# Nanobody substitutions against a DUF6881 protein

The target was a DUF6881 domain-containing protein from Pseudomonadota.

Target sequence: MNFIRVNWKHDLPSEPTTIYSEVDDSGWELRKVEVFANGAMGYASKLKSAGGTGLSKEPLPSLNEIAIDPQFDPVVISPDDFERIWKTAAS

Starting nanobody: QVQLVESGGGLVQAGGSLRLSCVVSGSINSLDTFGWYRQAPGKQRELVAAIISDGTTKYVDSVKGRFTISKDNAKKTVYLQMNSLKPEDTADYFCNLLSFSRGLRLVWGQGTQVTVSS

All structures were computed, and each verdict on binding is a prediction from the modelled interface rather than a measurement.

## L98F, R105Q and L106V

With L98F, R105Q and L106V in CDR3, predicted binding was essentially unchanged from the starting nanobody, the first reference. Phe98 met the same target residues as leucine had: Pro61, Ile66 and Phe72. Gln105 exchanged a salt bridge to target Glu58 for contact with Ser56, while the shorter Val106 reached target Pro61 but no longer Glu65. The pose shifted, and the salt bridge appeared dispensable.

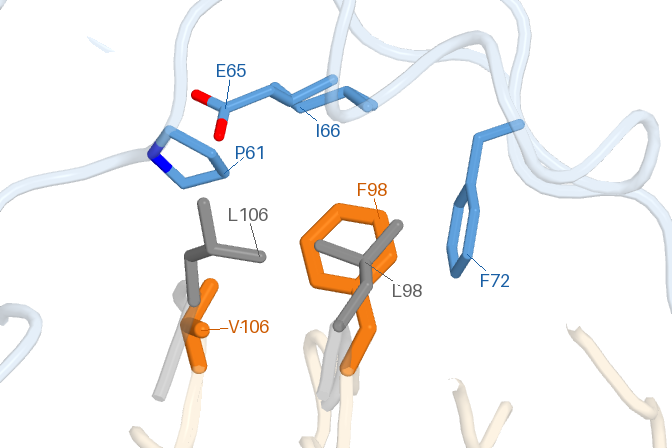
L98F and L106V beside target Pro61, Glu65, Ile66 and Phe72, with old side chains gray, new ones orange and target residues blue. The close-ups each come from a single predicted structure, whose polar contacts are dashed; the description keeps to bonds found in a majority of the models.

## D32P

The CDR1 substitution D32P was expected to leave affinity about the same. Neither aspartate nor proline made lasting contact with the target. The nanobody shifted, bringing its Phe100 against target Val6 and Ile19 as its Leu104 lost hydrophobic contacts, changes that may have offset each other.

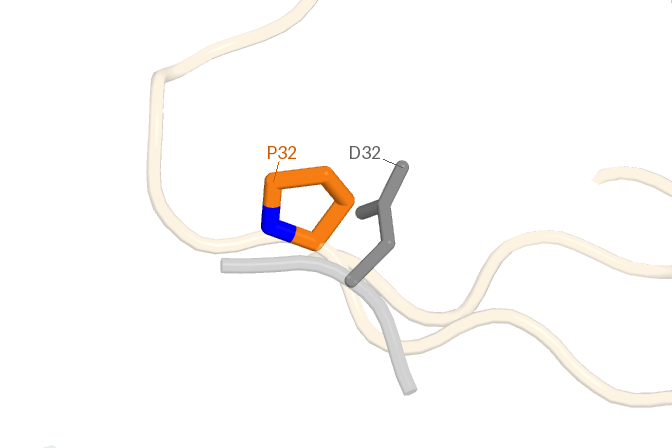
D32P, with no target residue near enough to be drawn.

## F100G, R102Q and L104S

Together, F100G, R102Q and L104S were predicted to impair binding. In the reference, Phe100 lay against target Trp8 and Phe72, and binder Leu104 against target Val6, Ile66 and Phe72; binder Arg102 had no stable partner. The mutant could not be placed reliably, but removing two large nonpolar side chains probably left this hydrophobic patch uncovered.

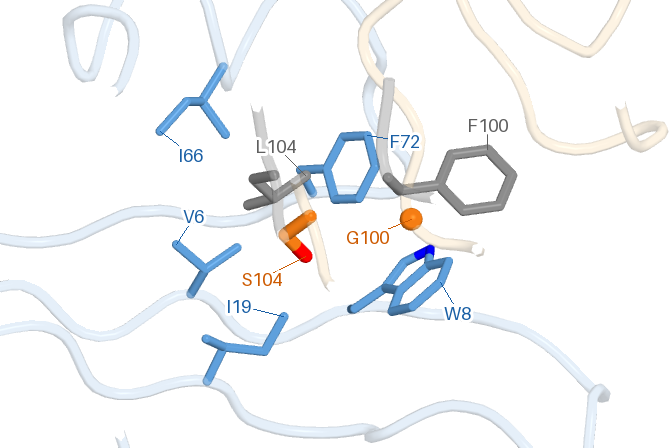
L104S and F100G with target Val6, Trp8, Ile19, Ile66 and Phe72.

## L98I, R102N and L104I

Predicted binding held level with L98I, R102N and L104I. Ile98 contacted target Pro61 and Glu65, Asn102 grazed target Glu15, and Ile104 settled among target Val6, Ile19 and Pro61. Both isoleucines gave up target Ile66 and Phe72, suggesting that aliphatic side chains could occupy this surface in several comparable ways.

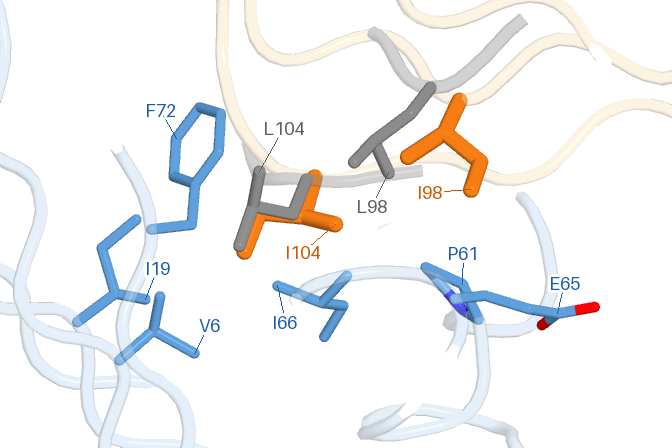
L104I and L98I among target Val6, Ile19, Pro61, Glu65, Ile66 and Phe72.

## N29R

N29R made no appreciable difference to predicted affinity. Where asparagine had lacked a steady partner, arginine formed a salt bridge with target Glu15. Binder Leu104 meanwhile left target Val6 and Phe72, which may have cancelled any gain; exposed ion pairs also compete with water and often contribute little.

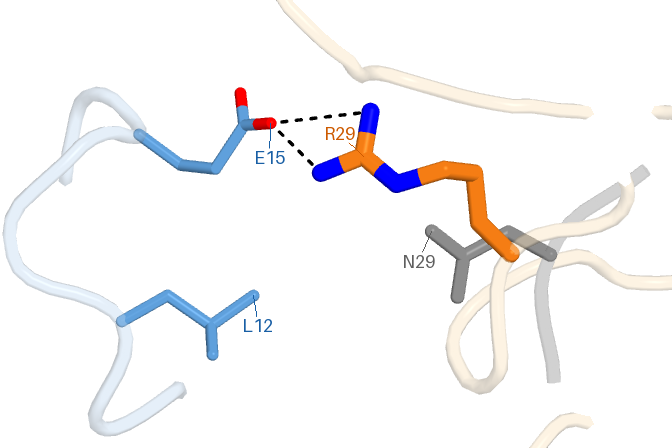
N29R near target Leu12 and Glu15.

## S53Y, R105N and V107Y

The modelled interface deteriorated with S53Y, R105N and V107Y, and no dependable pose emerged. In the reference, Ser53 of CDR2 hydrogen-bonded to target Asp69 and Gln71, a close fit that a bulky tyrosine might disrupt. Binder Arg105 had paired with target Glu58, which binder Val107 only skimmed, so those substitutions could also have contributed.

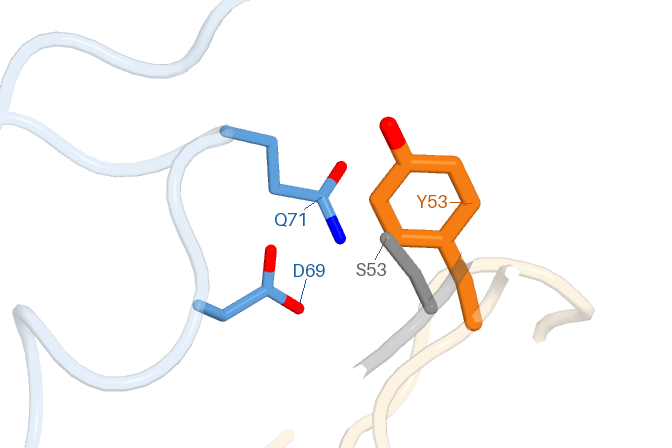
S53Y beside target Asp69 and Gln71.

## I52V, G103D and L106V

The combination of I52V, G103D and L106V was predicted to be neutral. Val52 kept target Ile68 and Asp69 but lost Pro70, Val106 lost target Glu65, and Asp103 was as marginal as the glycine it replaced. In the shifted pose, a salt bridge from binder Arg102 to target Glu34 perhaps helped compensate for packing lost by binder Leu104.

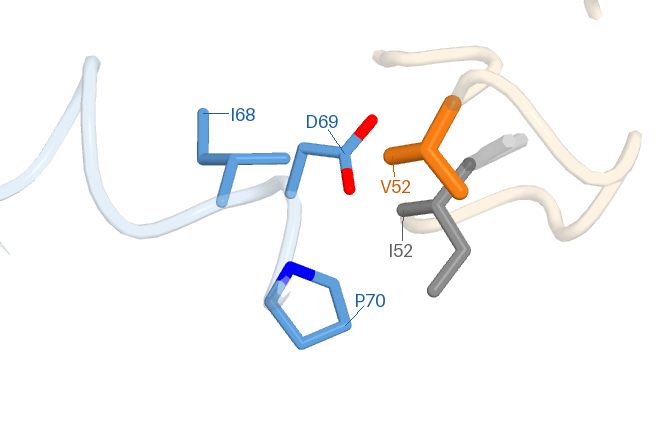
I52V beside target Ile68, Asp69 and Pro70.

## I52V, L104I and L106Q

Expected affinity stayed about level with I52V, L104I and L106Q. Val52 again relinquished target Pro70, and Ile104 moved to target Leu60 and Pro61. Gln106 still lay against target Pro61 and hydrogen-bonded to Glu65, so a long polar side chain seemed acceptable here.

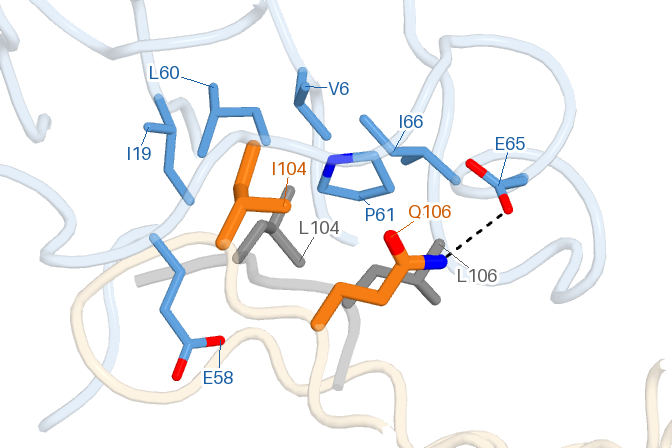
L104I and L106Q with target residues including Leu60, Pro61 and Glu65.

## T33D, S53R and L106T

T33D, S53R and L106T were expected to reduce affinity. Binder Thr33 and Ser53 had both hydrogen-bonded to target Asp69, where a second carboxylate could be repelled and an arginine might not fit. Thr106 also offered less nonpolar surface to target Pro61. Without a trustworthy pose, these explanations remained conjecture.

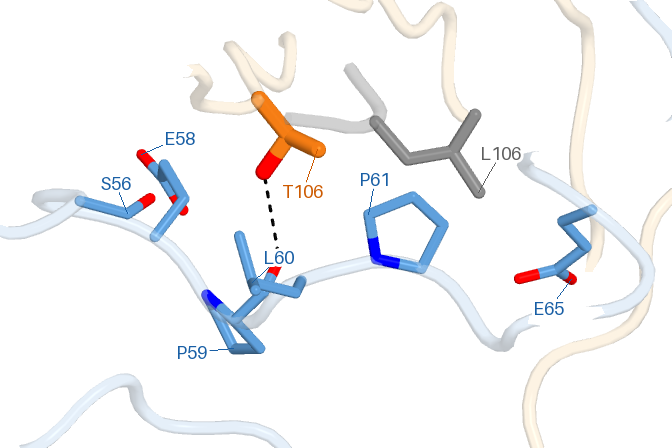
L106T near target Glu58, Pro61, Glu65 and their neighbours.

## L31E, T33R and L104D

Predicted binding was reduced by L31E, T33R and L104D. Charges replaced two binder leucines, one resting on target Leu12 and the other on Val6, Ile66 and Phe72, while arginine replaced a small hydrogen-bonding partner of target Asp69. The mutant's placement was uncertain, but the cost of burying carboxylates against nonpolar surfaces was a plausible cause.

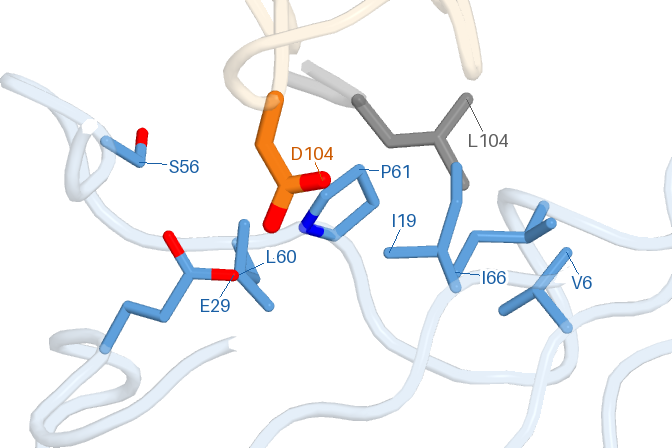
L104D laid onto the reference pose, near target Val6, Ile19, Pro61 and Ile66.

## I52V, L104I and R105Y

Together, I52V, L104I and R105Y were predicted to improve binding, and this mutant replaced the starting nanobody as the reference. The contacts did not explain the gain. Val52 lost target Pro70, Ile104 had no persistent partner, and Tyr105 merely brushed target Ser56 in place of the Glu58 salt bridge. Binder Ser101 gained a hydrogen bond to target Glu15, but that bond had also appeared in neutral mutants.

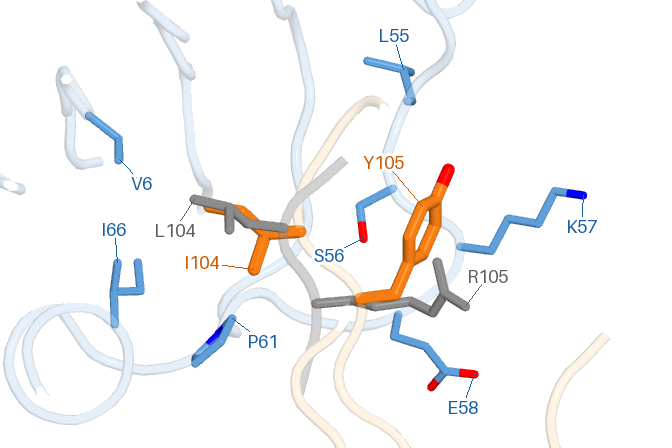
R105Y and L104I near target Val6, Ser56, Glu58, Pro61 and Ile66.

## L31D, R102G and I104L

L31D, R102G and the reversion I104L were predicted to diminish binding. Asp31 kept the backbone hydrogen bond to target Gln71 but lost leucine's packing against target Trp8, His10 and Leu12. Gly102 gave up only a glancing contact, and Leu104 regained its hydrophobic partners, making position 31 the likeliest source of the loss.

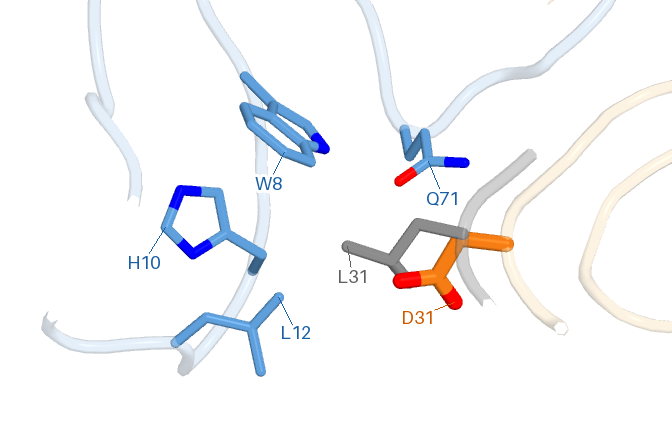
L31D with target Trp8, His10, Leu12 and Gln71.

## N29R, T33S and R102G

N29R, T33S and R102G were expected to enhance affinity greatly, and all three entered the reference. Ser33 kept the hydrogen bond to target Asp69 and also nestled against it, the Gly102 backbone bonded to target Lys32, and Arg29 made no lasting contact. As the pose shifted, binder Phe100 moved toward target Leu12 and Glu15, and binder Ile104 took over target Phe72. Glycine's flexibility may have let CDR3 resettle, although R102G had also been part of the preceding mutant, and no substitution could be credited alone.

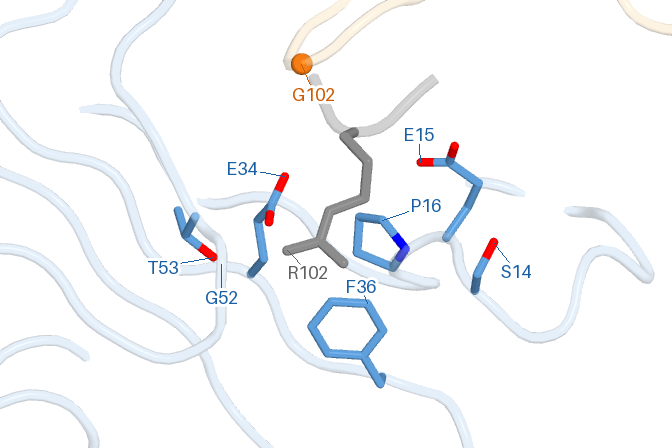
R102G near target Glu15, Pro16, Glu34 and Phe36.

## L31D, S33V and L106V

With L31D, S33V and L106V, the modelled interface deteriorated sharply. Asp31 lost target Leu12, Val33 lacked the hydroxyl to bond with target Asp69, and Val106 scarcely reached the target. Binder Leu98 also withdrew from target Ile66 and Phe72. Since L106V had been tolerated in earlier combinations, the CDR1 substitutions were the stronger suspects.

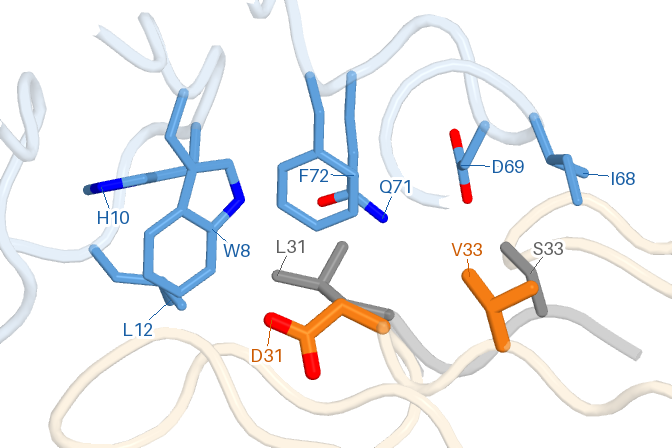
L31D and S33V near target Leu12, Asp69, Gln71 and Phe72.

## G103S

On its own, G103S was predicted to boost binding, and it was carried into the reference. Glycine had only grazed target Lys32, whereas serine hydrogen-bonded to it and lay against target Ser56. Binder Phe100 also traded target Leu12 for Pro16 and Ile19. A small hydroxyl side chain apparently suited this polar niche.

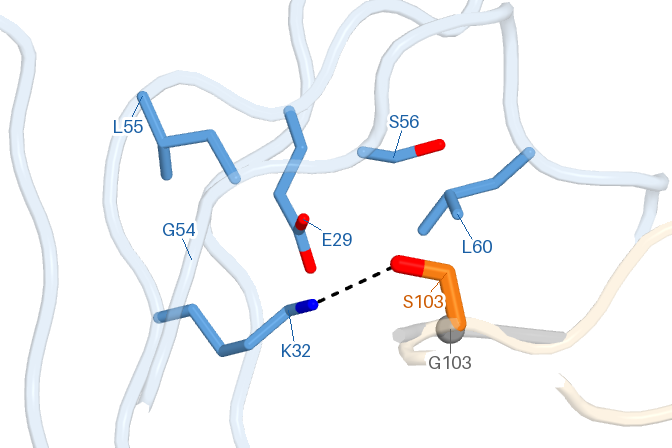
G103S with target Lys32, Ser56 and neighbouring residues.

## F100R

Predicted binding fell steeply with F100R. Arginine retained contact with target Trp8 and Ile19 and formed a salt bridge with Glu34, but lost the ring's packing against target Glu15 and Pro16. The ion pair probably could not repay the loss of aromatic surface and the cost of desolvating a charge.

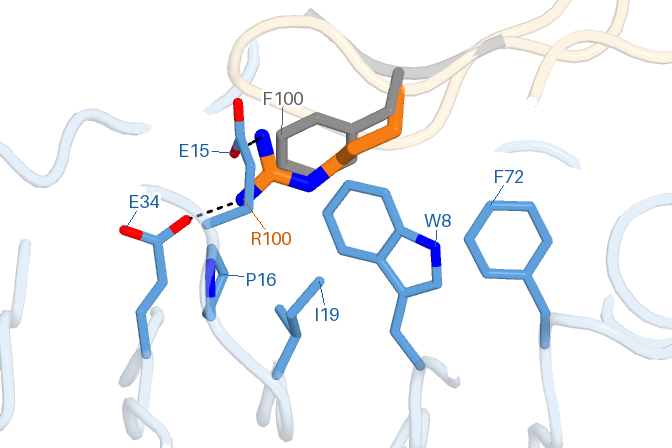
F100R among target Trp8, Glu15, Pro16, Ile19, Glu34 and Phe72.

## L31T, S103Q and L106P

L31T, S103Q and L106P were expected to reduce affinity severely. Thr31 preserved leucine's contacts, but the longer Gln103 lost the hydrogen bond to target Lys32, and Pro106 abandoned target Pro61 and Glu65. The pose shifted, loosening CDR2 from target Ile68 and Asp69. Excess bulk at 103, a proline-constrained backbone at 106, or both may have been responsible.

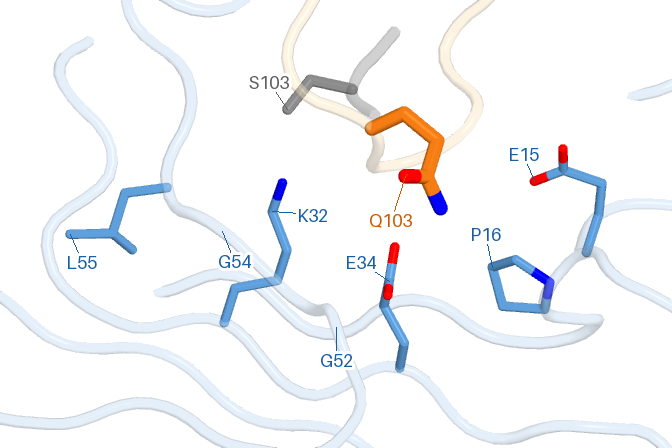
S103Q near target Lys32, Glu34 and Gly52.

## What the predictions favored

The best design carried N29R, T33S, I52V, R102G, G103S, L104I and R105Y, with a confidently modelled interface and predicted binding far better than at the start.

Final nanobody: QVQLVESGGGLVQAGGSLRLSCVVSGSIRSLDSFGWYRQAPGKQRELVAAIVSDGTTKYVDSVKGRFTISKDNAKKTVYLQMNSLKPEDTADYFCNLLSFSGSIYLVWGQGTQVTVSS

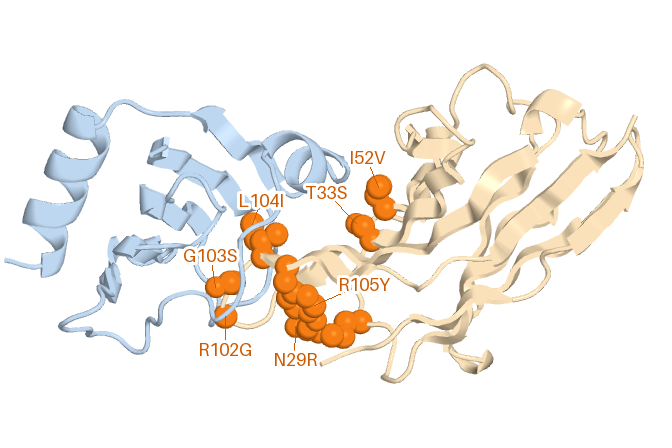
The final complex, with the target pale blue, the nanobody pale orange and side chains that differ from the start as orange spheres.

The predictions favored a hydrophobic CDR3 centre: aromatic Phe100 against target Trp8, Pro16 and Ile19, and binder Leu98, Ile104 and Leu106 across target Val6, Pro61, Ile66 and Phe72. In CDR1, Leu31 covered target Leu12.

Around this centre, they favored small hydrogen-bonding residues. Binder Ser33 and Ser53 held the target's Asp69 and Gln71 loop, supported by binder Val52 and Lys58 at target Ile68, while binder Gly102 and Ser103 engaged target Lys32.

Arginine at binder position 100 was clearly disfavored. Evidence from combined substitutions also argued against acidic residues at 31, polar ones at 104, loss of the small hydroxyl side chains at 33 and 53, glutamine at 103 and proline at 106. Added salt bridges were no reliable route to better predicted binding.